Side-chain changes in an antibody against a bacterial PC4-like protein

The surface this antibody Fv covers combines a helix rich in acidic residues with neighbouring strands and a short loop that present basic and hydrophobic side chains. It belongs to a bacterial transcriptional coactivator p15 (PC4) C-terminal domain-containing protein. The structures are computed rather than measured, so every effect on binding is a prediction.

Target sequence: MATENKKPNKPLHKIRLGAIQADIWEQVPEKGQPFLTVSFTRSYKNNSDEWKNGHSFSQEHLDTLRDVTLEAKEWMRQHPLSKATAA

Starting design: VH: EVQLVESGGGLVQPGGSLRLSCAASGFTTNLNSVHWVRQAPGKGLEWVASIRLLSLIQYYADSVKGRFTISADTSKNTAYLQMNSLRAEDTAVYYCARTSEDTSVGDFLSYWGQGTLVTVSS VL: DIQMTQSPSSLSASVGDRVTITCRASQSIYDDLAWYQQKPGKAPKLLIYSASTLQSGVPSRFSGSRSGTDFTLTISSLQPEDFATYYCQQVWDFPYTFGEGTKVEIK

Backbone model:
Amino acid sequence: MATENKKPNKPLHKIRLGAIQADIWEQVPEKGQPFLTVSFTRSYKNNSDEWKNGHSFSQEHLDTLRDVTLEAKEWMRQHPLSKATAA
Amino acid sequence: EVQLVESGGGLVQPGGSLRLSCAASGFTTNLNSVHWVRQAPGKGLEWVASIRLLSLIQYYADSVKGRFTISADTSKNTAYLQMNSLRAEDTAVYYCARTSEDTSVGDFLSYWGQGTLVTVSS
Amino acid sequence: DIQMTQSPSSLSASVGDRVTITCRASQSIYDDLAWYQQKPGKAPKLLIYSASTLQSGVPSRFSGSRSGTDFTLTISSLQPEDFATYYCQQVWDFPYTFGEGTKVEIK
């Protein structure tokens, strides 16, 4: 088992608008303070006509990506990080 | 208990203005969006505008762009629809609706007010 | 804009009948389809979201399904309180368009 311990956690928050999704994660390092990250995905069809999620975006999706990014940013701003040693 | 109450409807002349309000209670977060949906007499439903309550991003139907402005004051749990340059075809019952607070699903209109009538007539 | 073609525009049925209403999207909207019920003088009420998920408090005689861009609302055994107008709505892309509605009347 490499250092990629499976993440049993779900994202703290998920935002979807059309084909665009944002997943917001709390990262809790072994040492140091927790921090938030966000990942973005886009739905697409593969060659077998199956829906998949990708990390590249065509021009037609960019306005929606912008809006989801702004929504995620505001959520993260209003969701203060947990203190690593907070009582 | 979730409630949405529209107000501000009435009779107005063509070219006039009117401001609708949608007061909300019973929601625990502002992670959803507010939508205005209208229904002309004897006709179907038409989506008009929406606003995401967290980011305040606005969306409009082409038929109202440039004339209507959606806004929200989250401190008052109230959304607004400012309607300018009103036309006879804007005559309708205007419903406010809100999506669920589950932002992982699409913008399904889970909660509805009872509507407010706007009549645009000489 | 994504067009939602709803059929039939009206139907007559008796209590106990199985009723089927369809919507077709002009492009793929995946499962981003809702069904609403509206009684005269009342606001719409959400019945089905995500094409097939029953909204809380909605009787199990209502169901929704999808085949490609074709969506179906089924009422397995029509009750007196089900006489209403039904609308589909896509929420895949703005503007969030509705179908034209289907009026279900007592026979």

Numbering is sequential along each chain, not by an antibody scheme. Antibody residues are marked heavy-chain or light-chain, and their contact partners belong to the target. At the outset, heavy-chain CDR-H2 lies against the target helix between Asp67 and Trp75, and CDR-H3 follows the strand from His13 to Arg16. The light chain covers target Arg16 to Ala19 and Trp51. Each variant is made from, and compared with, the working design, the best so far.

1. All told, the heavy-chain Ser104Ile + light-chain Tyr96Phe variant is predicted to bind the target more weakly. Heavy-chain Ser104 packs against target Lys14, while light-chain Tyr96 only grazes Leu17. The variant yields no reliable complex, so the cost of a bulkier residue beside Lys14 cannot be separated from that of the missing tyrosine hydroxyl. Neither change is kept.

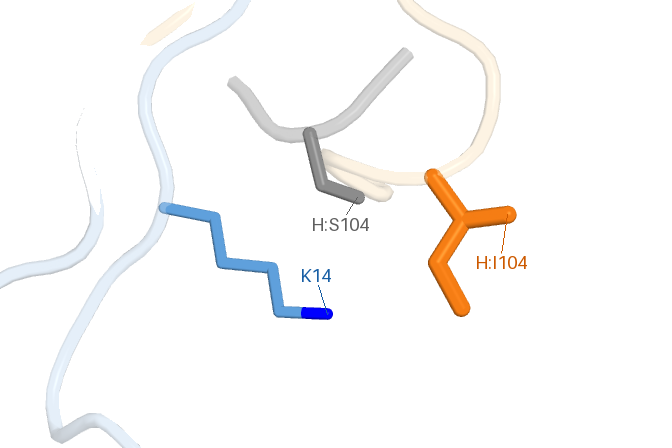
Heavy-chain Ser104Ile beside target Lys14, with the old side chain gray, the new one orange and target residues blue, as in all close-ups. Throughout, dashed lines are the polar contacts of just the one model drawn; the text follows the consensus of the predictions, so the two can differ.

2. Heavy-chain Ser110His + light-chain Tyr30Phe probably makes a better binder, by prediction. In CDR-L1, Tyr30 rests on target Trp51; Phe30 keeps that contact and adds Tyr44, perhaps because a less polar ring suits these aromatic neighbours. Heavy-chain position 110 has no lasting target contact before or after, but its contribution cannot be excluded. Both changes enter the working design.

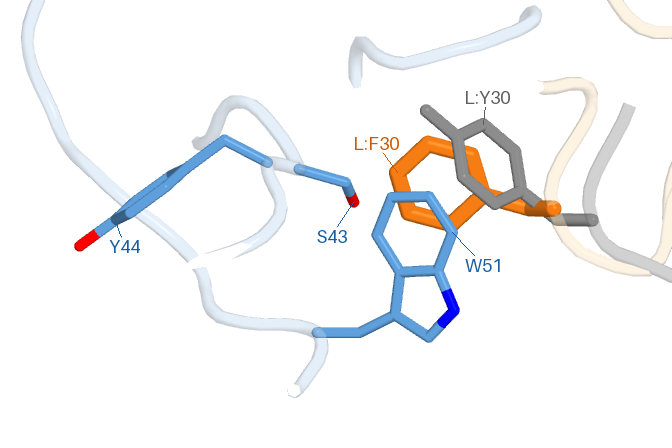
Light-chain Tyr30Phe with target Ser43, Tyr44 and Trp51.

3. In the model, heavy-chain Arg52Ala renders the antibody far less sticky toward the target. This CDR-H2 arginine packs against Glu71 on the target helix and forms a salt bridge with it. Alanine offers neither the reach nor the charge, and no dependable pose emerges. The arginine stays.

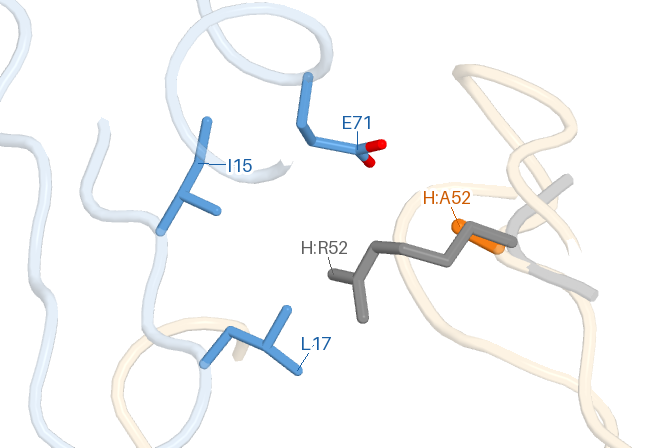
Heavy-chain Arg52Ala with target Ile15, Leu17 and Glu71.

4. The heavy-chain Arg52Leu + light-chain Phe30Met + light-chain Trp92Ala variant is expected to bind more weakly. Heavy-chain Leu52 packs on target Leu17 and Glu71 but cannot form the salt bridge. Light-chain Met30 keeps Trp51 and exchanges Tyr44 for Ser43, while Ala92 replaces the tryptophan's packing on Gly18 and Ala19 with a backbone hydrogen bond to Ala19. The lost charge pair and the lost ring are both plausible costs, and the variant is set aside.

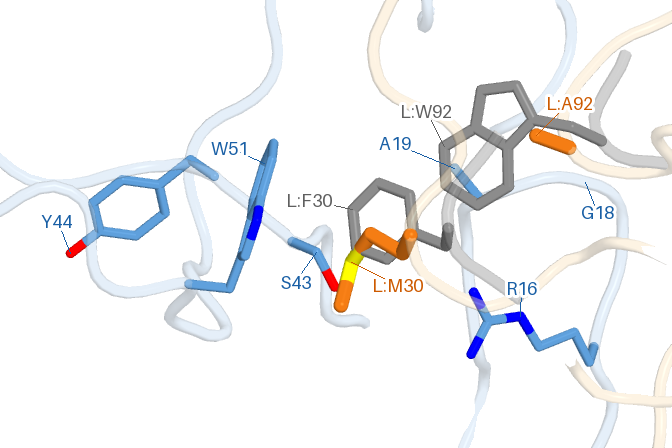
Light-chain Phe30Met + Trp92Ala with target Arg16, Gly18, Ala19, Ser43, Tyr44 and Trp51.

5. Heavy-chain Ser55Met + heavy-chain Tyr59Leu + light-chain Phe94Leu is computed to give a probably poorer binder. Heavy-chain Met55 spreads across target Leu70, Glu71 and Glu74 but forfeits the serine's hydrogen bond to Glu71, and Leu59 loses the tyrosine's bond to Asp67. Light-chain Leu94 merely brushes Leu17, where phenylalanine packs, and heavy-chain Thr103 loses its backbone bond to Arg16. Extra nonpolar contact apparently does not repay these losses; none of the changes is retained.

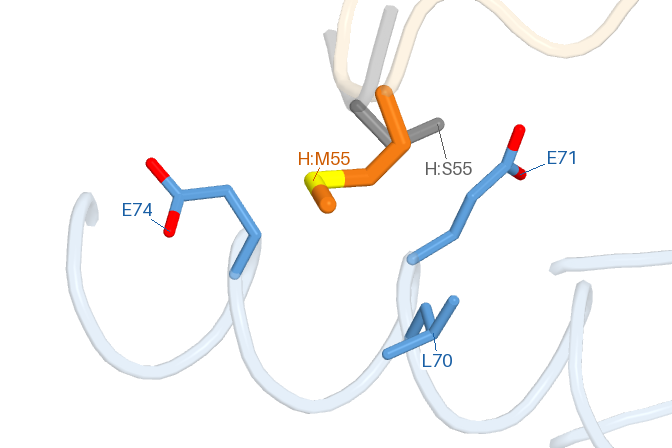
Heavy-chain Ser55Met with target Leu70, Glu71 and Glu74.

6. Light-chain Phe30Leu leaves the modelled antibody about as sticky toward the target as before. Leucine gives up target Tyr44 but still packs on Trp51, which suggests that neither the Tyr44 contact nor an aromatic ring is essential here. The working design keeps phenylalanine.

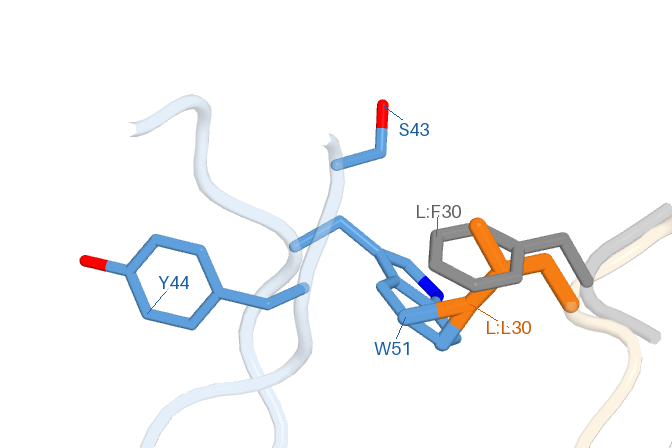
Light-chain Phe30Leu with target Ser43, Tyr44 and Trp51.

7. Overall, the heavy-chain Arg52Tyr variant is predicted to bind much more weakly. Tyrosine is large and can donate a hydrogen bond, but it is neutral and rigid, and the model finds no trustworthy placement on the target. Bulk alone seems unable to replace the salt bridge to target Glu71, and arginine remains.

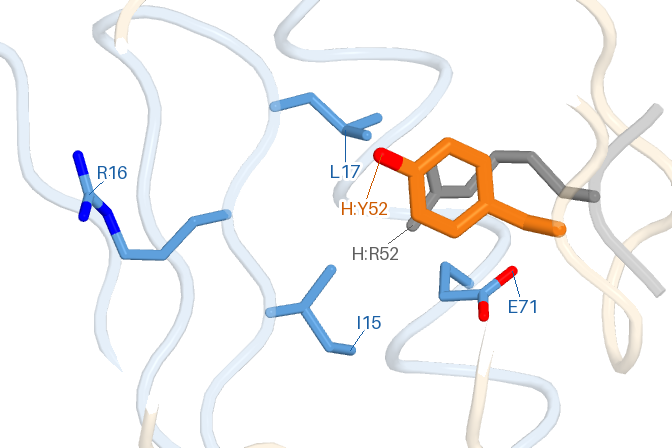
Heavy-chain Arg52Tyr with target Ile15, Arg16, Leu17 and Glu71.

8. Heavy-chain Arg52Gly is expected to make a far worse binder. Glycine removes the side chain that meets target Glu71, and again no settled complex results. Since small and large neutral residues fare alike, the likeliest requirement is a long, positively charged side chain. The working design is unchanged.

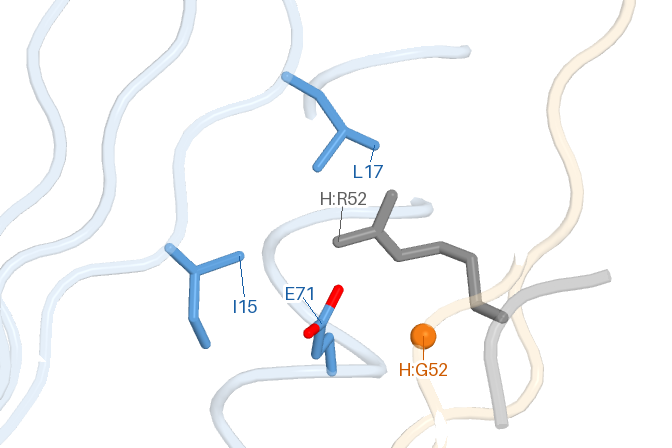
Heavy-chain Arg52Gly with target Ile15, Leu17 and Glu71.

9. By prediction, light-chain Asp31Leu renders the antibody stickier toward the target. Neither residue makes a persistent target contact, but nearby light-chain residues gain some: Ser28 hydrogen-bonds to target Lys45, Phe30 packs on Arg16, and Trp92 reaches Trp51. The effect therefore appears indirect, perhaps through a resettling of CDR-L1. Leucine joins the working design.

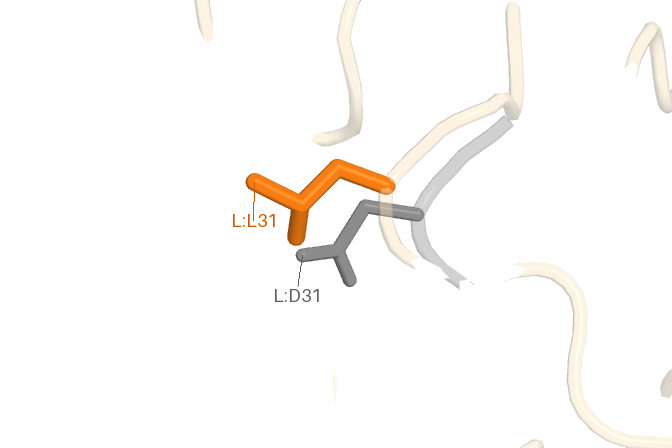
Light-chain Asp31Leu, with no target residue near enough to be drawn.

10. All told, the heavy-chain Tyr59Arg + light-chain Ser28Arg + light-chain Tyr96Phe variant binds far more weakly in the model. Heavy-chain Arg59 forms a salt bridge with target Asp67 and a hydrogen bond to the Asp63 backbone, but approaches the like-charged Arg66. Light-chain Arg28 loses the serine's bond to Lys45 and its packing on Trp51, while Phe96 still only skims Leu17. The light-chain Phe30 contact with Arg16 and Trp92 contact with Trp51 also disappear. Repulsion and lost packing may outweigh the new salt bridge, and the variant is dropped.

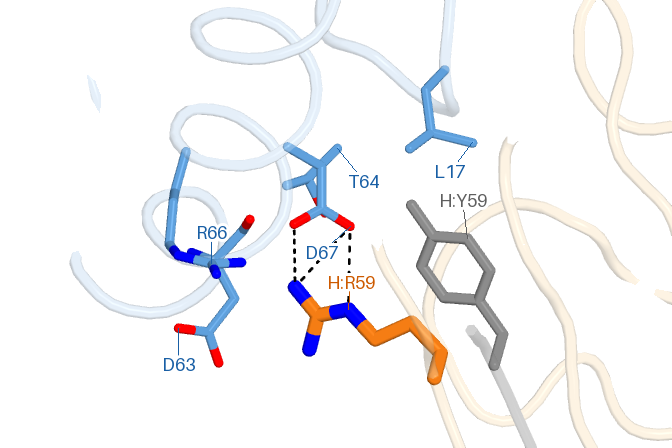
Heavy-chain Tyr59Arg with target Leu17, Asp63, Thr64, Arg66 and Asp67.

11. Light-chain Ser28Val probably gives a worse binder, according to the prediction. Valine cannot hydrogen-bond to target Lys45 and no longer rests on Trp51. Light-chain Phe30 also leaves Arg16, and Trp92 leaves Trp51, undoing the contacts gained with Asp31Leu. The small polar serine may help seat this loop, and it is kept.

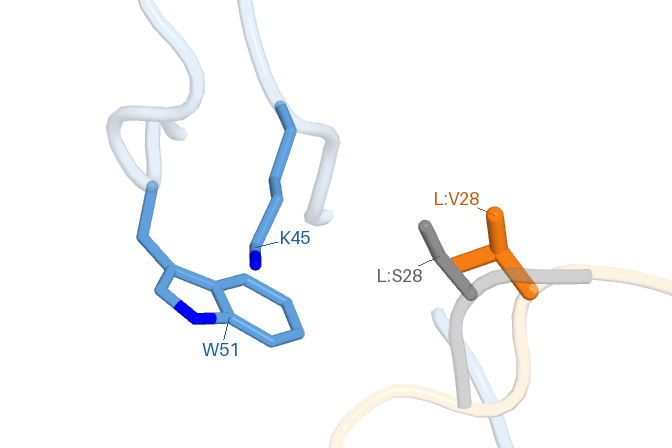
Light-chain Ser28Val with target Lys45 and Trp51.

12. Light-chain Asp32Pro makes the antibody far less sticky in the computed result. The aspartate forms a salt bridge with target Arg16, and with proline no credible pose is found. Proline both removes the charge and constrains the CDR-L1 backbone, so either effect could be responsible. Aspartate stays.

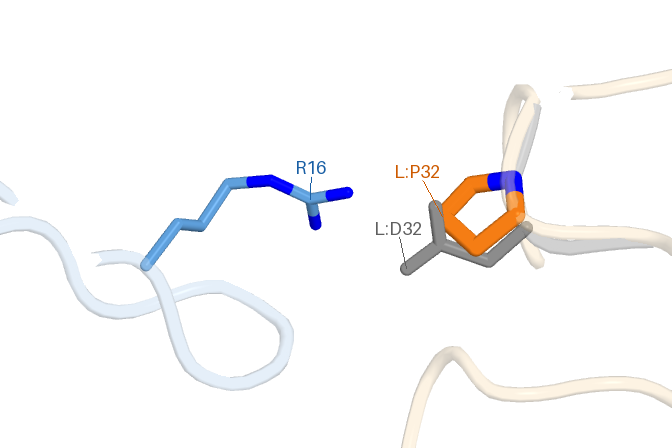
Light-chain Asp32Pro, laid onto the working design's pose, with target Arg16.

13. The heavy-chain Gly106Trp + light-chain Trp92Leu variant is predicted to bind much more weakly. Heavy-chain Gly106 just reaches target Arg16 and may leave little room for an indole. Light-chain Trp92 covers Gly18, Ala19 and Trp51, a span that leucine is unlikely to match. With no reliable structure these explanations remain tentative, and neither change is adopted.

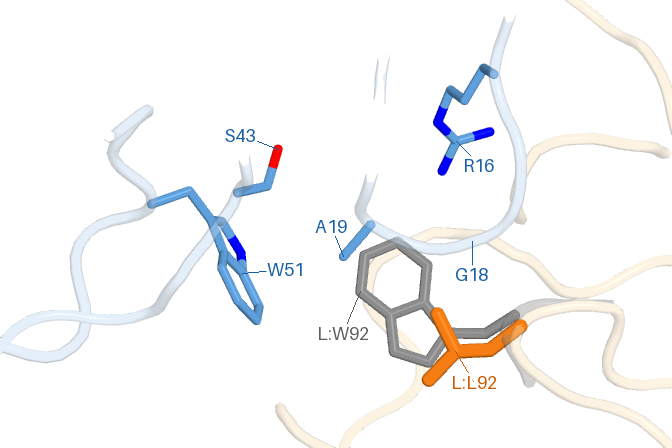
Light-chain Trp92Leu with target Arg16, Gly18, Ala19, Ser43 and Trp51.

14. Heavy-chain Leu54Tyr + Ile57Val + Ser104Arg is expected to yield a far poorer binder. Beforehand, Leu54 lies against target Glu71, Glu74 and Trp75, Ile57 against Asp67 and Leu70, and Ser104 against Lys14. The variant has no well-defined pose. Tyrosine could crowd the helix and arginine could repel Lys14, but no single change is isolated, and all are discarded.

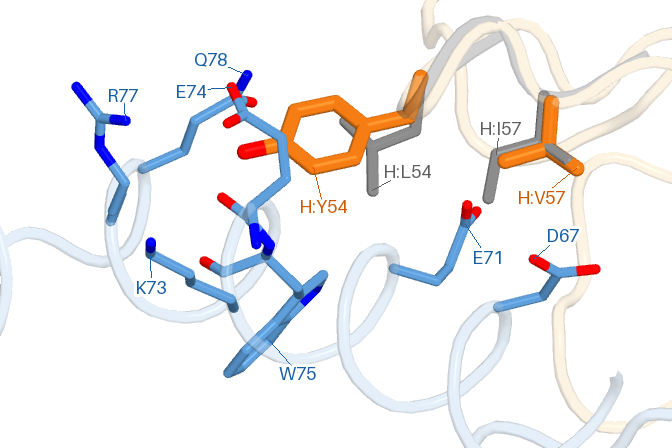
Heavy-chain Leu54Tyr + Ile57Val, laid onto the working design's pose, with target Asp67, Glu71, Glu74, Trp75 and their neighbours.

15. In the model, heavy-chain Asp107Pro renders the antibody much less sticky toward the target. The aspartate has only a marginal contact with target Leu17 and proline has none that lasts; elsewhere, light-chain Ser28 loses its bond to Lys45. These contacts hardly explain so large an effect, which may instead reflect the shape of CDR-H3. The change is not kept.

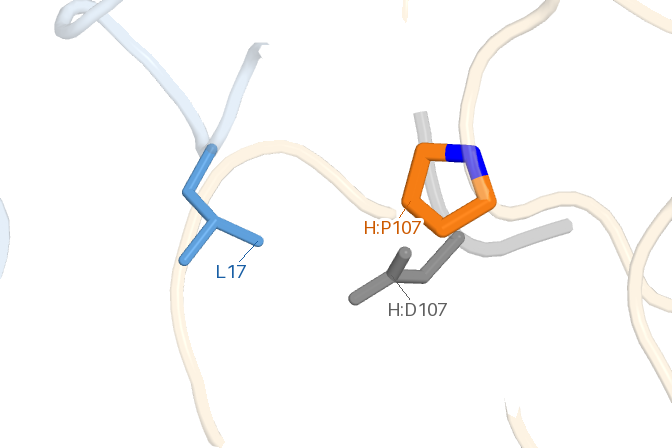
Heavy-chain Asp107Pro with target Leu17.

16. Taken as a whole, the light-chain Ser28Gly + Phe30Glu + Phe94Ile variant is predicted to bind more weakly. Gly28 loses target Lys45 and Trp51, Glu30 keeps Trp51 but not Arg16, and Ile94 no longer holds Leu17. Light-chain Trp92 also leaves Trp51. Packing thins across the light chain, which plausibly accounts for the decline, and the working design stands.

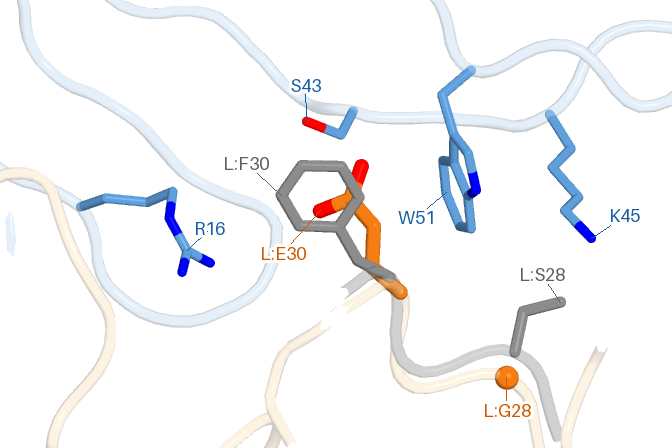
Light-chain Phe30Glu + Ser28Gly with target Arg16, Ser43, Lys45 and Trp51.

17. Heavy-chain Ser55Tyr + heavy-chain Thr103Asn + light-chain Trp92Phe is computed to make a far worse binder. Heavy-chain Thr103 hydrogen-bonds to target His13 and the Lys14 backbone, packs on Ile15 and pairs with the Arg16 backbone; asparagine preserves only that last pairing. Heavy-chain Tyr55 leaves Glu71 for Leu70 and Glu74, and light-chain Phe92 loses Gly18. Threonine's hydroxyl and methyl seem well matched to the strand, although the other changes may share the cost. None is carried forward.

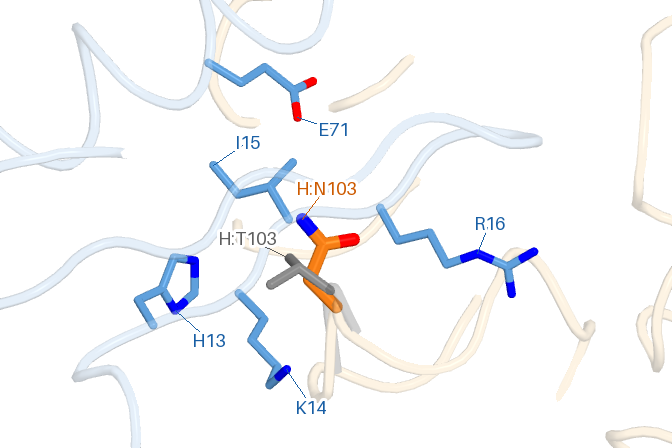
Heavy-chain Thr103Asn with target His13, Lys14, Ile15, Arg16 and Glu71.

18. Heavy-chain Ile57Val + light-chain Phe30Arg + light-chain Asp93Ser renders the modelled antibody stickier toward the target. Light-chain Arg30 gives up target Arg16 but keeps Trp51 and hydrogen-bonds to Ser43, as suits a long side chain with a polar tip. Light-chain position 93 has no stable contact before or after. Heavy-chain Val57 keeps Asp67 but loses Leu70, and Arg52 gains Leu17. The hydrogen bonds from heavy-chain Ser55 to Glu71 and light-chain Ser28 to Lys45 disappear, so neither seems indispensable. All three changes are kept, with the credit unresolved.

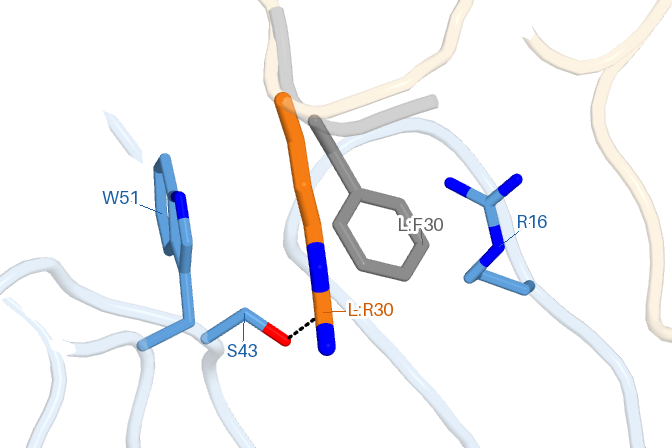
Light-chain Phe30Arg with target Arg16, Ser43 and Trp51.

This last variant is the best overall, with a confidently modelled interface and far better predicted binding than the start. It carries heavy-chain Ile57Val + Ser110His and light-chain Tyr30Arg + Asp31Leu + Asp93Ser.

Final design: VH: EVQLVESGGGLVQPGGSLRLSCAASGFTTNLNSVHWVRQAPGKGLEWVASIRLLSLVQYYADSVKGRFTISADTSKNTAYLQMNSLRAEDTAVYYCARTSEDTSVGDFLHYWGQGTLVTVSS VL: DIQMTQSPSSLSASVGDRVTITCRASQSIRLDLAWYQQKPGKAPKLLIYSASTLQSGVPSRFSGSRSGTDFTLTISSLQPEDFATYYCQQVWSFPYTFGEGTKVEIK

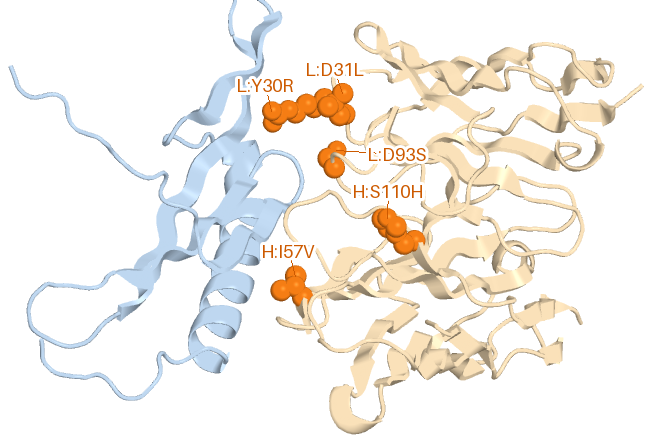
The whole final complex, with the target pale blue, the antibody pale orange and side chains that differ from the start as orange spheres.

The predictions favor a binder that preserves complementary charges: heavy-chain Arg52 against target Glu71, the best-supported requirement, and light-chain Asp32 against Arg16. Variants with several changes suggest, less directly, keeping heavy-chain Thr103 along the target's His13 to Arg16 strand, a small residue at 104, compact Leu54 and Ser55 on the helix, and Tyr59 as a neutral hydrogen-bond donor to Asp67. Light-chain Trp92 and Phe94 supply broad aromatic faces for the target's Leu17 to Ala19 segment.

The predictions allow more freedom at light-chain position 30, where varied side chains pack on target Trp51, and they favor serine at 28 and leucine over aspartate at 31. They disfavor neutral replacements for heavy-chain Arg52 and proline at light-chain 32 or heavy-chain 107, and, more tentatively, bulk at heavy-chain 106 and added positive charge beside target Lys14, Lys45 or Arg66.